A minibinder on an SDR family oxidoreductase: reading the interface one substitution at a time

The target is a bacterial SDR family NAD(P)-dependent oxidoreductase, a member of a large group of enzymes that use a nicotinamide cofactor to move electrons. The binder is a minibinder of 66 residues, mostly strands and loops.

Target sequence: MCGVLTDYTLSSEWRHMKSQVIQKPVVVILGNAGNIGYLAAKAFACQGTVVAMLHEAGEESCHIVDCLPGSSHLVMSGRLNHSSDLASFAGLVHTLYGRVDYLIICEDASVEVQGLSCSSRVRLSVLLEHAFVSGAMIVNMVSRSGKKGVWVEDIAGLENCLNRRDVRMSQIVIHRPVFRYVSQSRLASSACAAALFLCGNEGRHIHREYIVVNGRKAAWRPGRRPESFLSLFNSCLEFCSICSRMVFQDA
Starting binder sequence: PPRREDRLRYPLVDPETGRRLIAYGYPLADPDERGRFPLLVELVEVDERGRERTIARRRAVLRLPR

The two are predicted to dock like this:
């Protein structure tokens, strides 16, 4: 009696996974660019998105996948500028999920020799072309440092290579200052929040735009609103919400 | 070893060369206690006669619901 059920358990879960289009949004992440890709993976997974990530060879895929909330995530290590590794990864995404809602491309322009090539971004996008859902978003996240940054990507060049006119594209430029007062992780977290916004329902009308995350502080000192005004305004909103629920649900 | 029908299979075309490719995914082991499912990923090239030749191997980790 021992052992018979274990054989079918693996086959059953595996067969279910590969035989249908997944019913959750899927984000594909190409590269890590320091830690941006990992932070994006966590941010999207926290929103219930299934993550498929291709990262640099030599990083621990098991550690990455363990840190993601949720399930059904795929992490593959490979050579980001090699067509065979991109094709292998794309093949897995097609077979396992059958859909791509978002593609996050992570580039560190400060790493001159080992950076992600333009052709790799295009190649993966074309390999995933038929899995993109209508209205899918491609976000090119470019990190740079130093006094003068160089834009790594022309988003229009990527658009011209795809046979999809229903796929949106935007860019986030992370300008890392040289000064010690702004942490790289805080800038990356802000950039990931921007990526979530562009990919979410609230960003659905944004196409061919860019956002610069530069770590500059606003020179604005907000006047504090009187607490009674803000308290009154919030109470009104809460009361309307409660009344609406009581009319329809008695909860 | 996994059964042939249990592998992932996705035919592709190399967008730059037009060469016919197939991506295969093979389970390497049962999921562990955390639901981590190790995969072997193979990319094969298909010639004009339909013969397959493996041109790359990589590893991936899939986390199943558990």

The starting design lies across two kinds of surface. Its strand 4 runs beside a target strand: V61 pairs with V75 through backbone hydrogen bonds, and R63 does the same with S72 and H73. The other strands lie over target helices, where binder L8, L39 and P27 meet the target's W14, and L12 and L43 meet its A87. Charged pairs sit around the rim: binder E16 with target R123, binder R34 and R36 with target D66, and binder R58 with target D85. The structures here are computed models, and the direction of every binding change is likewise a computational prediction that no measurement has confirmed.

The first mutant is D6R/P31D. Both residues are in loops. D6 forms a salt bridge with target R15, a hydrogen bond to S11 and a backbone hydrogen bond to W14, while P31 rests against L10. What D6R/P31D does to binding, by prediction, is weaken it, so the starting design remains the parent sequence. R6 now meets only target D7, and D31 has no lasting contact. A likely reason is that arginine cannot replace aspartate's attraction to R15, since both are positive, but the pair is not separated here.

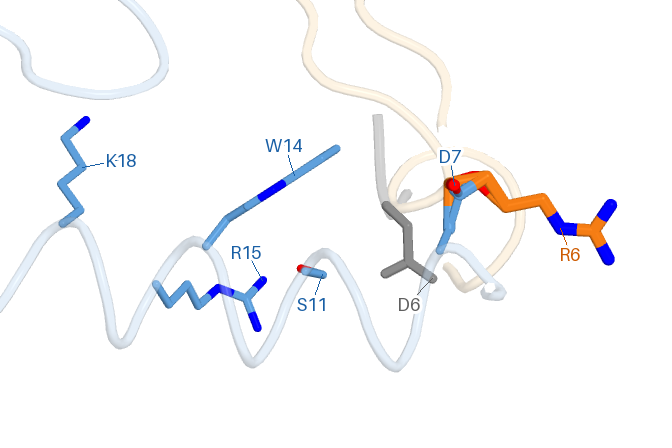
Close-up of D6R, with the old side chain in gray, the new one in orange and the target's D7, S11, W14, R15 and K18 in blue. Here and below, any dashes link polar atoms that lie close in one sampled model; the discussion ignores those that don't recur across predictions.

Next is R7E/A23L. R7, in a loop, makes a backbone hydrogen bond to target K18. A23, on strand 2, touches only G91 on a helix. For the R7E/A23L variant, the interface with the target is predicted to bind better, and this mutant becomes the parent sequence. E7 keeps only a faint contact with K18, but L23 now covers S88, G91 and L92. The larger nonpolar side chain probably helps by filling more of the space over the helix, though the share owed to each substitution is unknown.

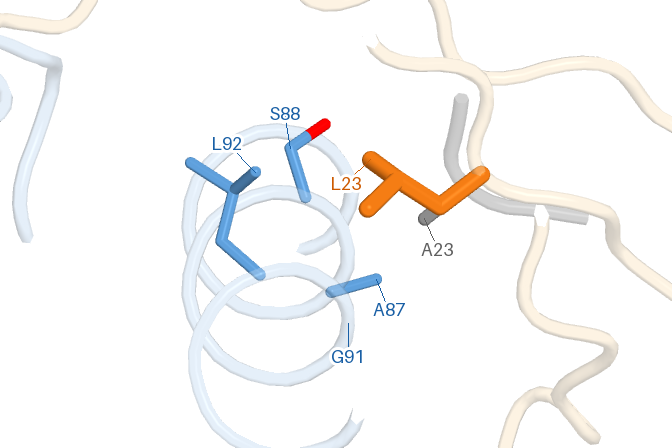
Close-up of A23L, with the target's A87, S88, G91 and L92.

Now P15D. P15 sits in a loop and presses on target V126 and L127. Benchmarked against the parent sequence, the P15D variant is predicted to rank far lower for binding, and the parent stays. D15 holds no lasting contact with the target, and L8 also lets go of L96. The inference is simple: a charged side chain is a poor partner for valine and leucine.

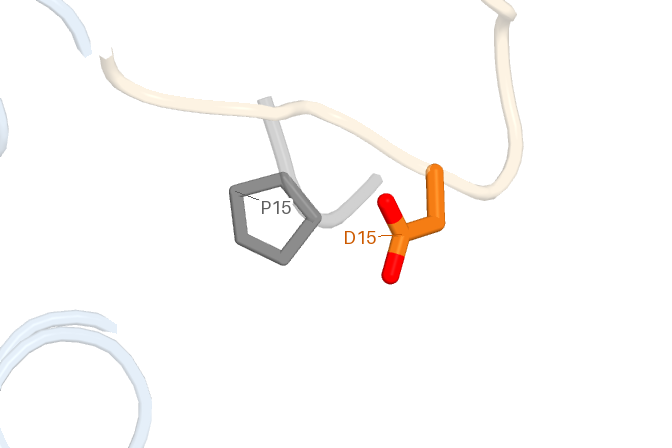
Close-up of P15D, with the old binder laid onto the new pose and no target residue close enough to be drawn.

The next mutant is D6R/V61R. In the current parent, D6 touches target L10 and makes backbone hydrogen bonds to W14 and K18. V61, on strand 4, lies against S61 and C62 and pairs with V75 through the backbone. As for D6R/V61R on this binder, the prediction is that it binds the target much more loosely, so the parent is unchanged. The model does not place the mutant reliably enough to read its new contacts. A long charged side chain may suit the snug site of V61 badly, but D6R changes too, and neither can be blamed alone.

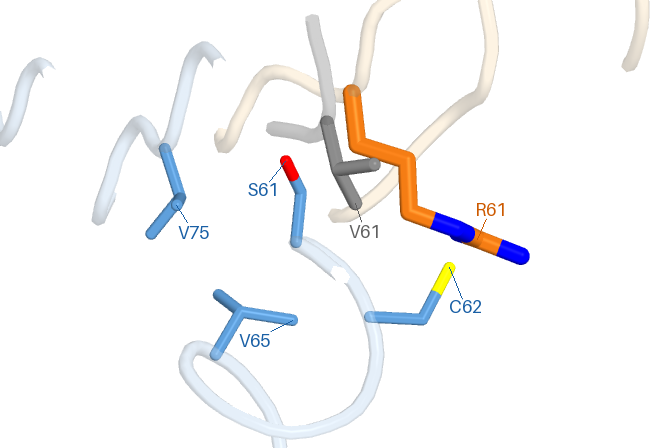
Close-up of V61R, with the variant laid onto the earlier design's pose and the target's S61, C62, V65 and V75.

L62F stays on strand 4. L62 is a central nonpolar residue, touching target W14, M17, S72, L74 and L96. Predicted scoring of L62F against the target places it below the parent sequence, which is kept. F62 loses W14 but gains H73 and Y97, so a count of neighbors does not explain the result. Perhaps the bulkier ring fits less comfortably in a space that suits leucine.

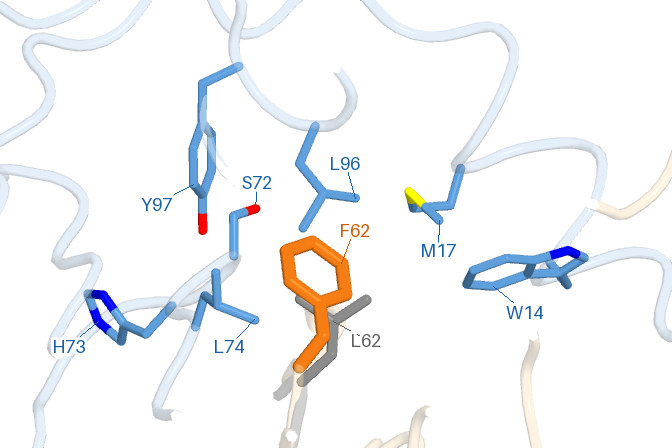
Close-up of L62F, with the target's W14, M17, S72, H73, L74, L96 and Y97.

One position along is R63K. The R63 side chain hydrogen-bonds to the backbone of target V65 and L68, while its own backbone pairs with S72 and H73. What R63K does to binding, according to the prediction, is strengthen it, and the mutant becomes the parent sequence. The strand pairing survives, and the K63 side chain bonds to the backbone of V65, L68 and G70 while resting against V65, S71 and H73. Lysine keeps the positive charge on a slimmer side chain, which may settle more easily here.

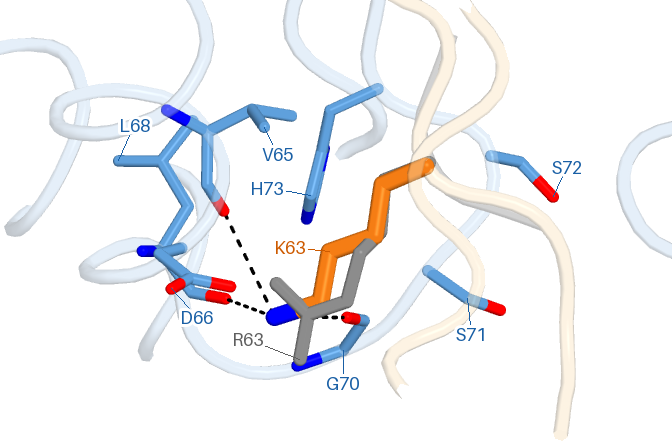
Close-up of R63K, with the target's V65, D66, L68, G70, S71, S72 and H73.

F37Y adds a single hydroxyl group to an aromatic ring. F37 is on strand 3 and rests on target L10. For the F37Y variant, the interface with the target is predicted to bind worse, and the parent remains. Y37 still touches L10, but nearby L39 loses its contact with W14. The likely cost is a polar group brought into a nonpolar neighborhood.

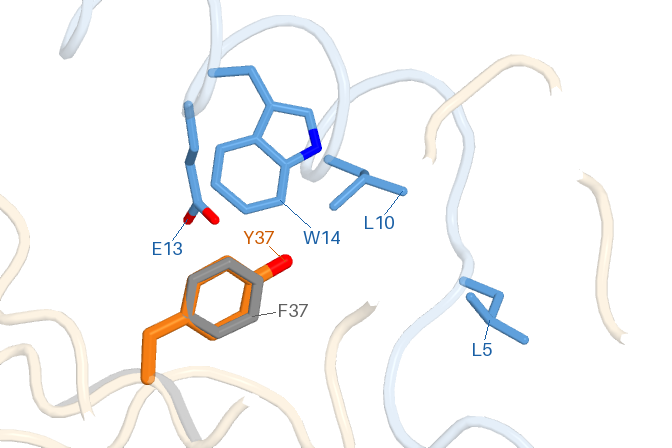
Close-up of F37Y, with the target's L5, L10, E13 and W14.

P27V exchanges one nonpolar residue for another on strand 2. P27 lies against target L10. Benchmarked against the parent sequence, the P27V variant is predicted to rank lower for binding, and it is not carried forward. V27 drops L10 and only grazes W14, and L8 loses T95. Since both side chains are nonpolar, the difference is probably one of shape, with proline filling this spot better.

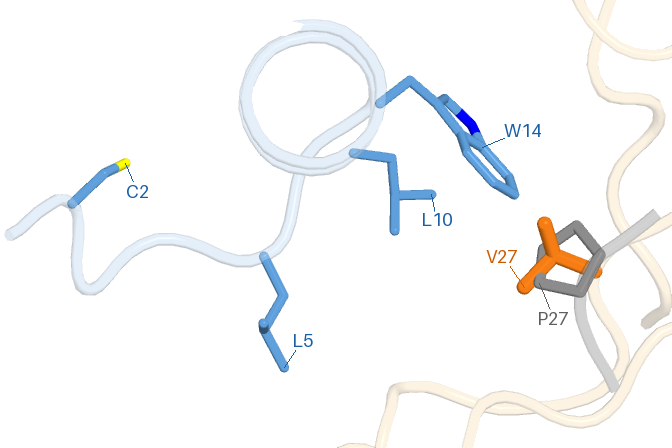
Close-up of P27V, with the target's C2, L5, L10 and W14.

R4K is a substitution near the start of the chain. R4 is in a loop and has no lasting contact with the target. As for R4K on this binder, it is predicted to bind the target about as well as the parent sequence, which therefore stays. K4 has no lasting contact either, although small changes appear elsewhere: E7 regains a backbone hydrogen bond to K18, and P65 leaves Q20. A change that preserves charge at a position off the interface would be expected to matter little.

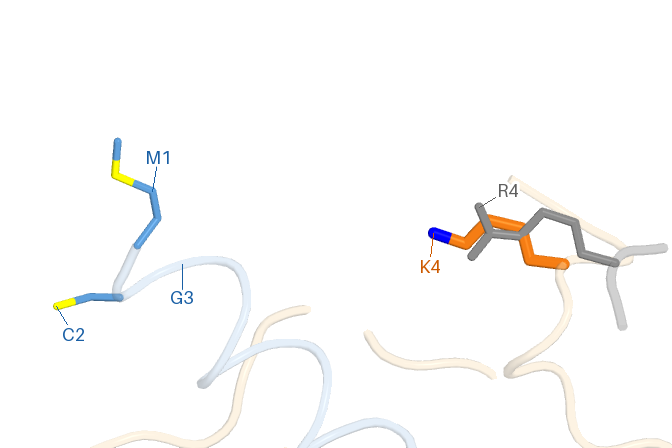
Close-up of R4K, with the target's M1, C2 and G3.

L8Q swaps a nonpolar residue for a polar one on strand 1. L8 touches target W14, T95 and L96. Predicted scoring of L8Q against the target places it far below the parent sequence, which is retained. Q8 has only a slight contact with H94. Y10 also loses its hydrogen bond to H94, and L12 its contact with A87. Glutamine's polar end probably pays a price where leucine had nonpolar company.

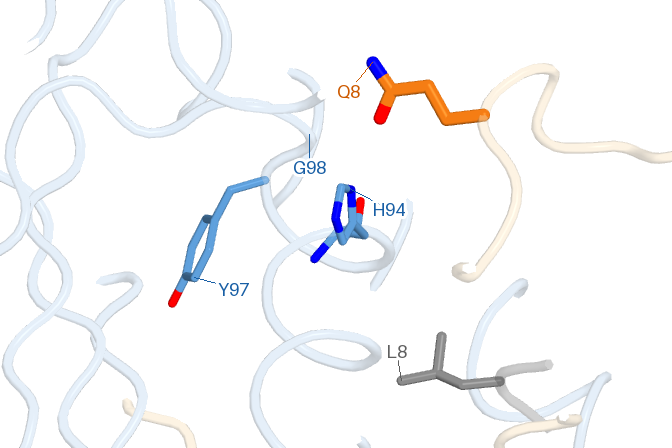
Close-up of L8Q, with the old binder laid onto the new pose and the target's H94, Y97 and G98.

L43F tests size on strand 3. L43 sits against target S84 and A87, small residues on a helix. What L43F does to binding, in the prediction, is weaken it greatly, and the parent is unchanged. F43 touches A87 and S88, while L8 loses L96, Y10 loses its hydrogen bond to H94, and P15 loses V126. The ring may simply be too large for this spot.

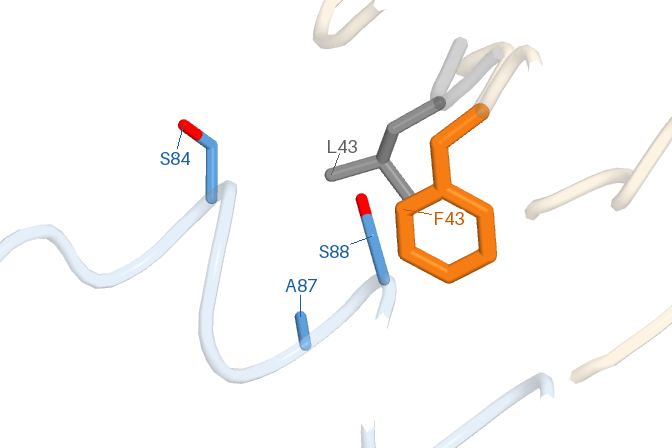
Close-up of L43F, with the target's S84, A87 and S88.

P15R returns to the loop proline, which still rests on target V126 and L127. This time the incoming charge is positive. For the P15R variant, the interface with the target is predicted to bind far worse, so the parent stays. R15 leaves both residues and only brushes H130, and contacts from D6, L8 and L12 disappear too. As with P15D, a charged group seems a poor match for a nonpolar patch, whichever its sign.

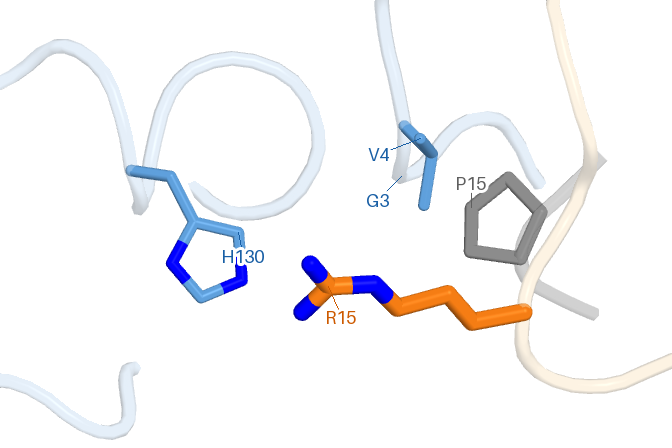
Close-up of P15R, with the old binder laid onto the new pose and the target's G3, V4 and H130.

P15Y/A60Q brings an aromatic residue to the same loop and a longer polar one to strand 4. P15 again covers target V126 and L127, and A60 touches M76. Benchmarked against the parent sequence, the P15Y/A60Q variant is predicted to rank far lower for binding, and it is set aside. The modelled position is too uncertain to give new contacts. Both new side chains are larger than the old ones, so crowding is possible, but which substitution does the harm cannot be told.

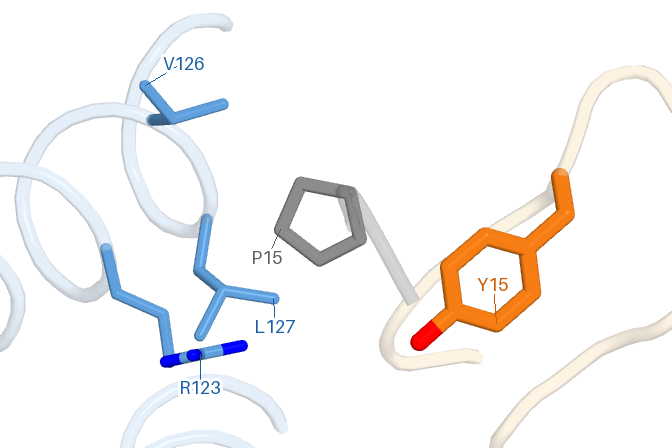
Close-up of P15Y, with the variant laid onto the earlier design's pose and the target's R123, V126 and L127.

L21F/R59Y changes two residues at the edge of the interface. L21, on strand 2, has a slight contact with target A87, and R59, on strand 4, has slight ones with M76 and S77. As for L21F/R59Y on this binder, the prediction is that it binds the target more loosely, and the parent is kept. F21 loses its contact and Y59 keeps the same two. Farther away, R36 loses its salt bridge with D66, which may account for part of the drop.

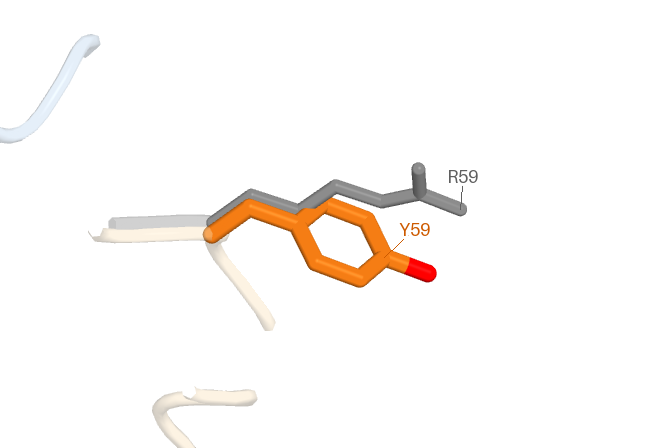
Close-up of R59Y, with no target residue close enough to be drawn.

E16R/V61D changes charge at two sites. E16, in a loop, forms a salt bridge with target R123. V61 lies against S61, C62 and V65 and pairs with V75 through the backbone. Predicted scoring of E16R/V61D against the target places it far below the parent sequence, which stands. The whole binder shifts. R16 only grazes V126 and C161, while D61 keeps the V75 pairing and its side chain hydrogen-bonds to the backbone of C62. Arginine facing R123 would replace attraction with repulsion, a plausible cause, though V61D may contribute.

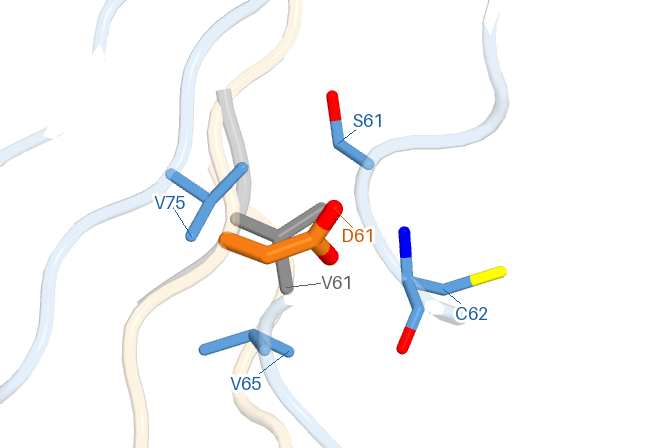
Close-up of V61D, with the target's S61, C62, V65 and V75.

D6Y tests position 6 by itself. In the parent, D6 touches target T9 and L10. What D6Y does to binding, by prediction, is leave it about as it is, so the parent sequence is not replaced. Y6 has no lasting contact, and L43 loses A87, while R59 gains a backbone hydrogen bond with S77. The contacts lost at position 6 seem to contribute little.

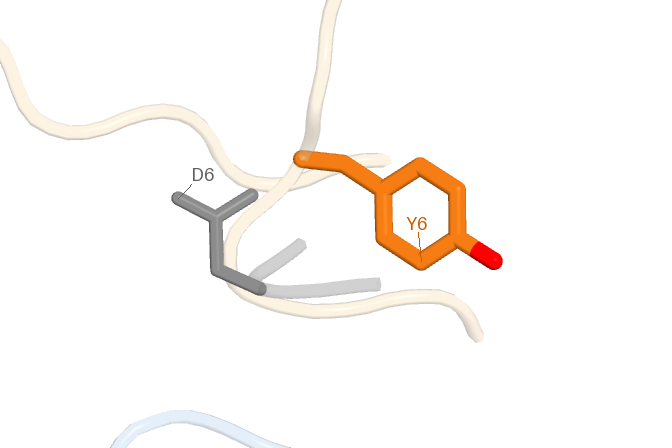
Close-up of D6Y, with the old binder laid onto the new pose and no target residue close enough to be drawn.

G25A adds one methyl group on strand 2, where G25 has only a slight contact with target L10. For the G25A variant, the interface with the target is predicted to bind better, and this mutant becomes the parent sequence. A25 itself just grazes W14 and L92. The clearer changes are elsewhere: R3 forms a salt bridge with E13 and P31 reaches E13, while D6, P27 and F37 leave L10. The new pairing of opposite charges may help, although D30 also brings a like charge near E13.

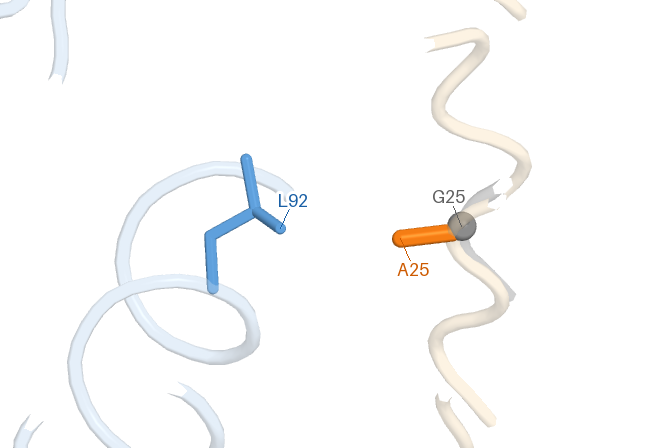
Close-up of G25A, with the target's L92.

L43V makes the strand 3 residue smaller. L43 again rests on target S84 and A87. Benchmarked against the parent sequence, the L43V variant is predicted to rank far lower for binding, and the parent holds. V43 touches S88 instead, and R3 and P31 both lose E13. Valine is probably too short to fill the place of leucine, just as phenylalanine may be too large.

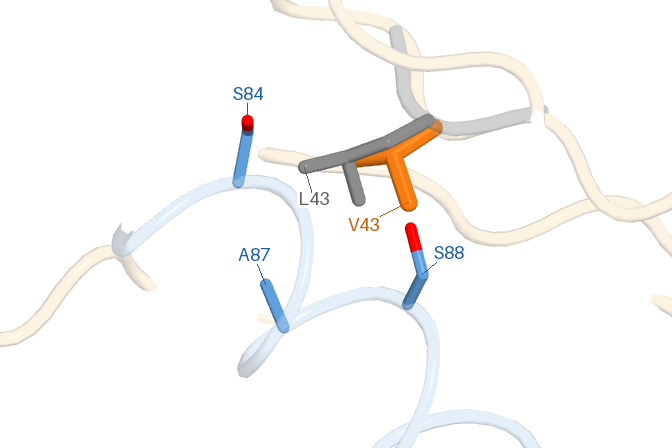
Close-up of L43V, with the target's S84, A87 and S88.

The best design overall is therefore the parent sequence that carries R7E, A23L, R63K and G25A. It is predicted to bind far better than the starting design, and its modelled interface is confident.

Final binder sequence: PPRREDELRYPLVDPETGRRLILYAYPLADPDERGRFPLLVELVEVDERGRERTIARRRAVLKLPR

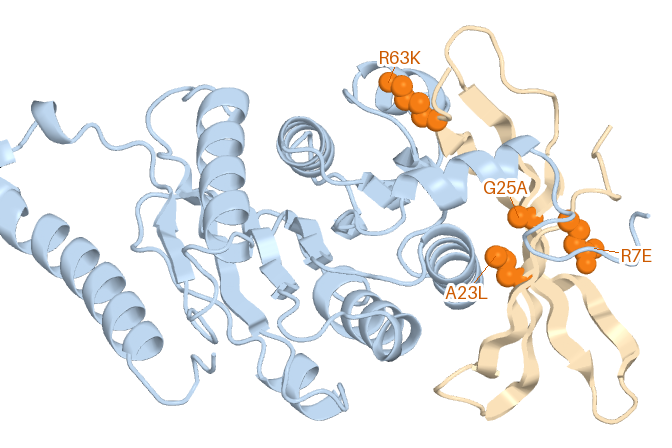
The whole final complex, with the target in pale blue, the binder in pale orange and the side chains that differ from the start as orange spheres.

What does this target want from a binder? The predictions favor nonpolar side chains over its helices. Position 8 calls for leucine rather than a polar residue, to meet W14. Position 43 calls for leucine in particular, since both a larger and a smaller side chain are predicted to do much worse against S84 and A87. Position 62 also favors leucine over phenylalanine, position 37 phenylalanine over tyrosine, and position 27 proline over valine. A leucine at position 23 looks useful over S88, G91 and L92, with the caution that it arrives together with R7E.

At position 15, the predictions favor keeping proline on V126 and L127 and avoiding charge of either sign; tyrosine is tested only alongside another substitution. On strand 4, they favor lysine at 63, where a positive side chain can reach the target's backbone beside the paired strands. V61 is best left alone, though its two replacements each come with a second change. Around the rim, it makes sense to keep E16 opposite R123 and R36 opposite D66, and to avoid placing like charges together, though no substitution tests these pairs alone. Positions 4 and 6 appear more tolerant: R4K and D6Y change little, while D6R appears only in weaker pairs and remains unresolved.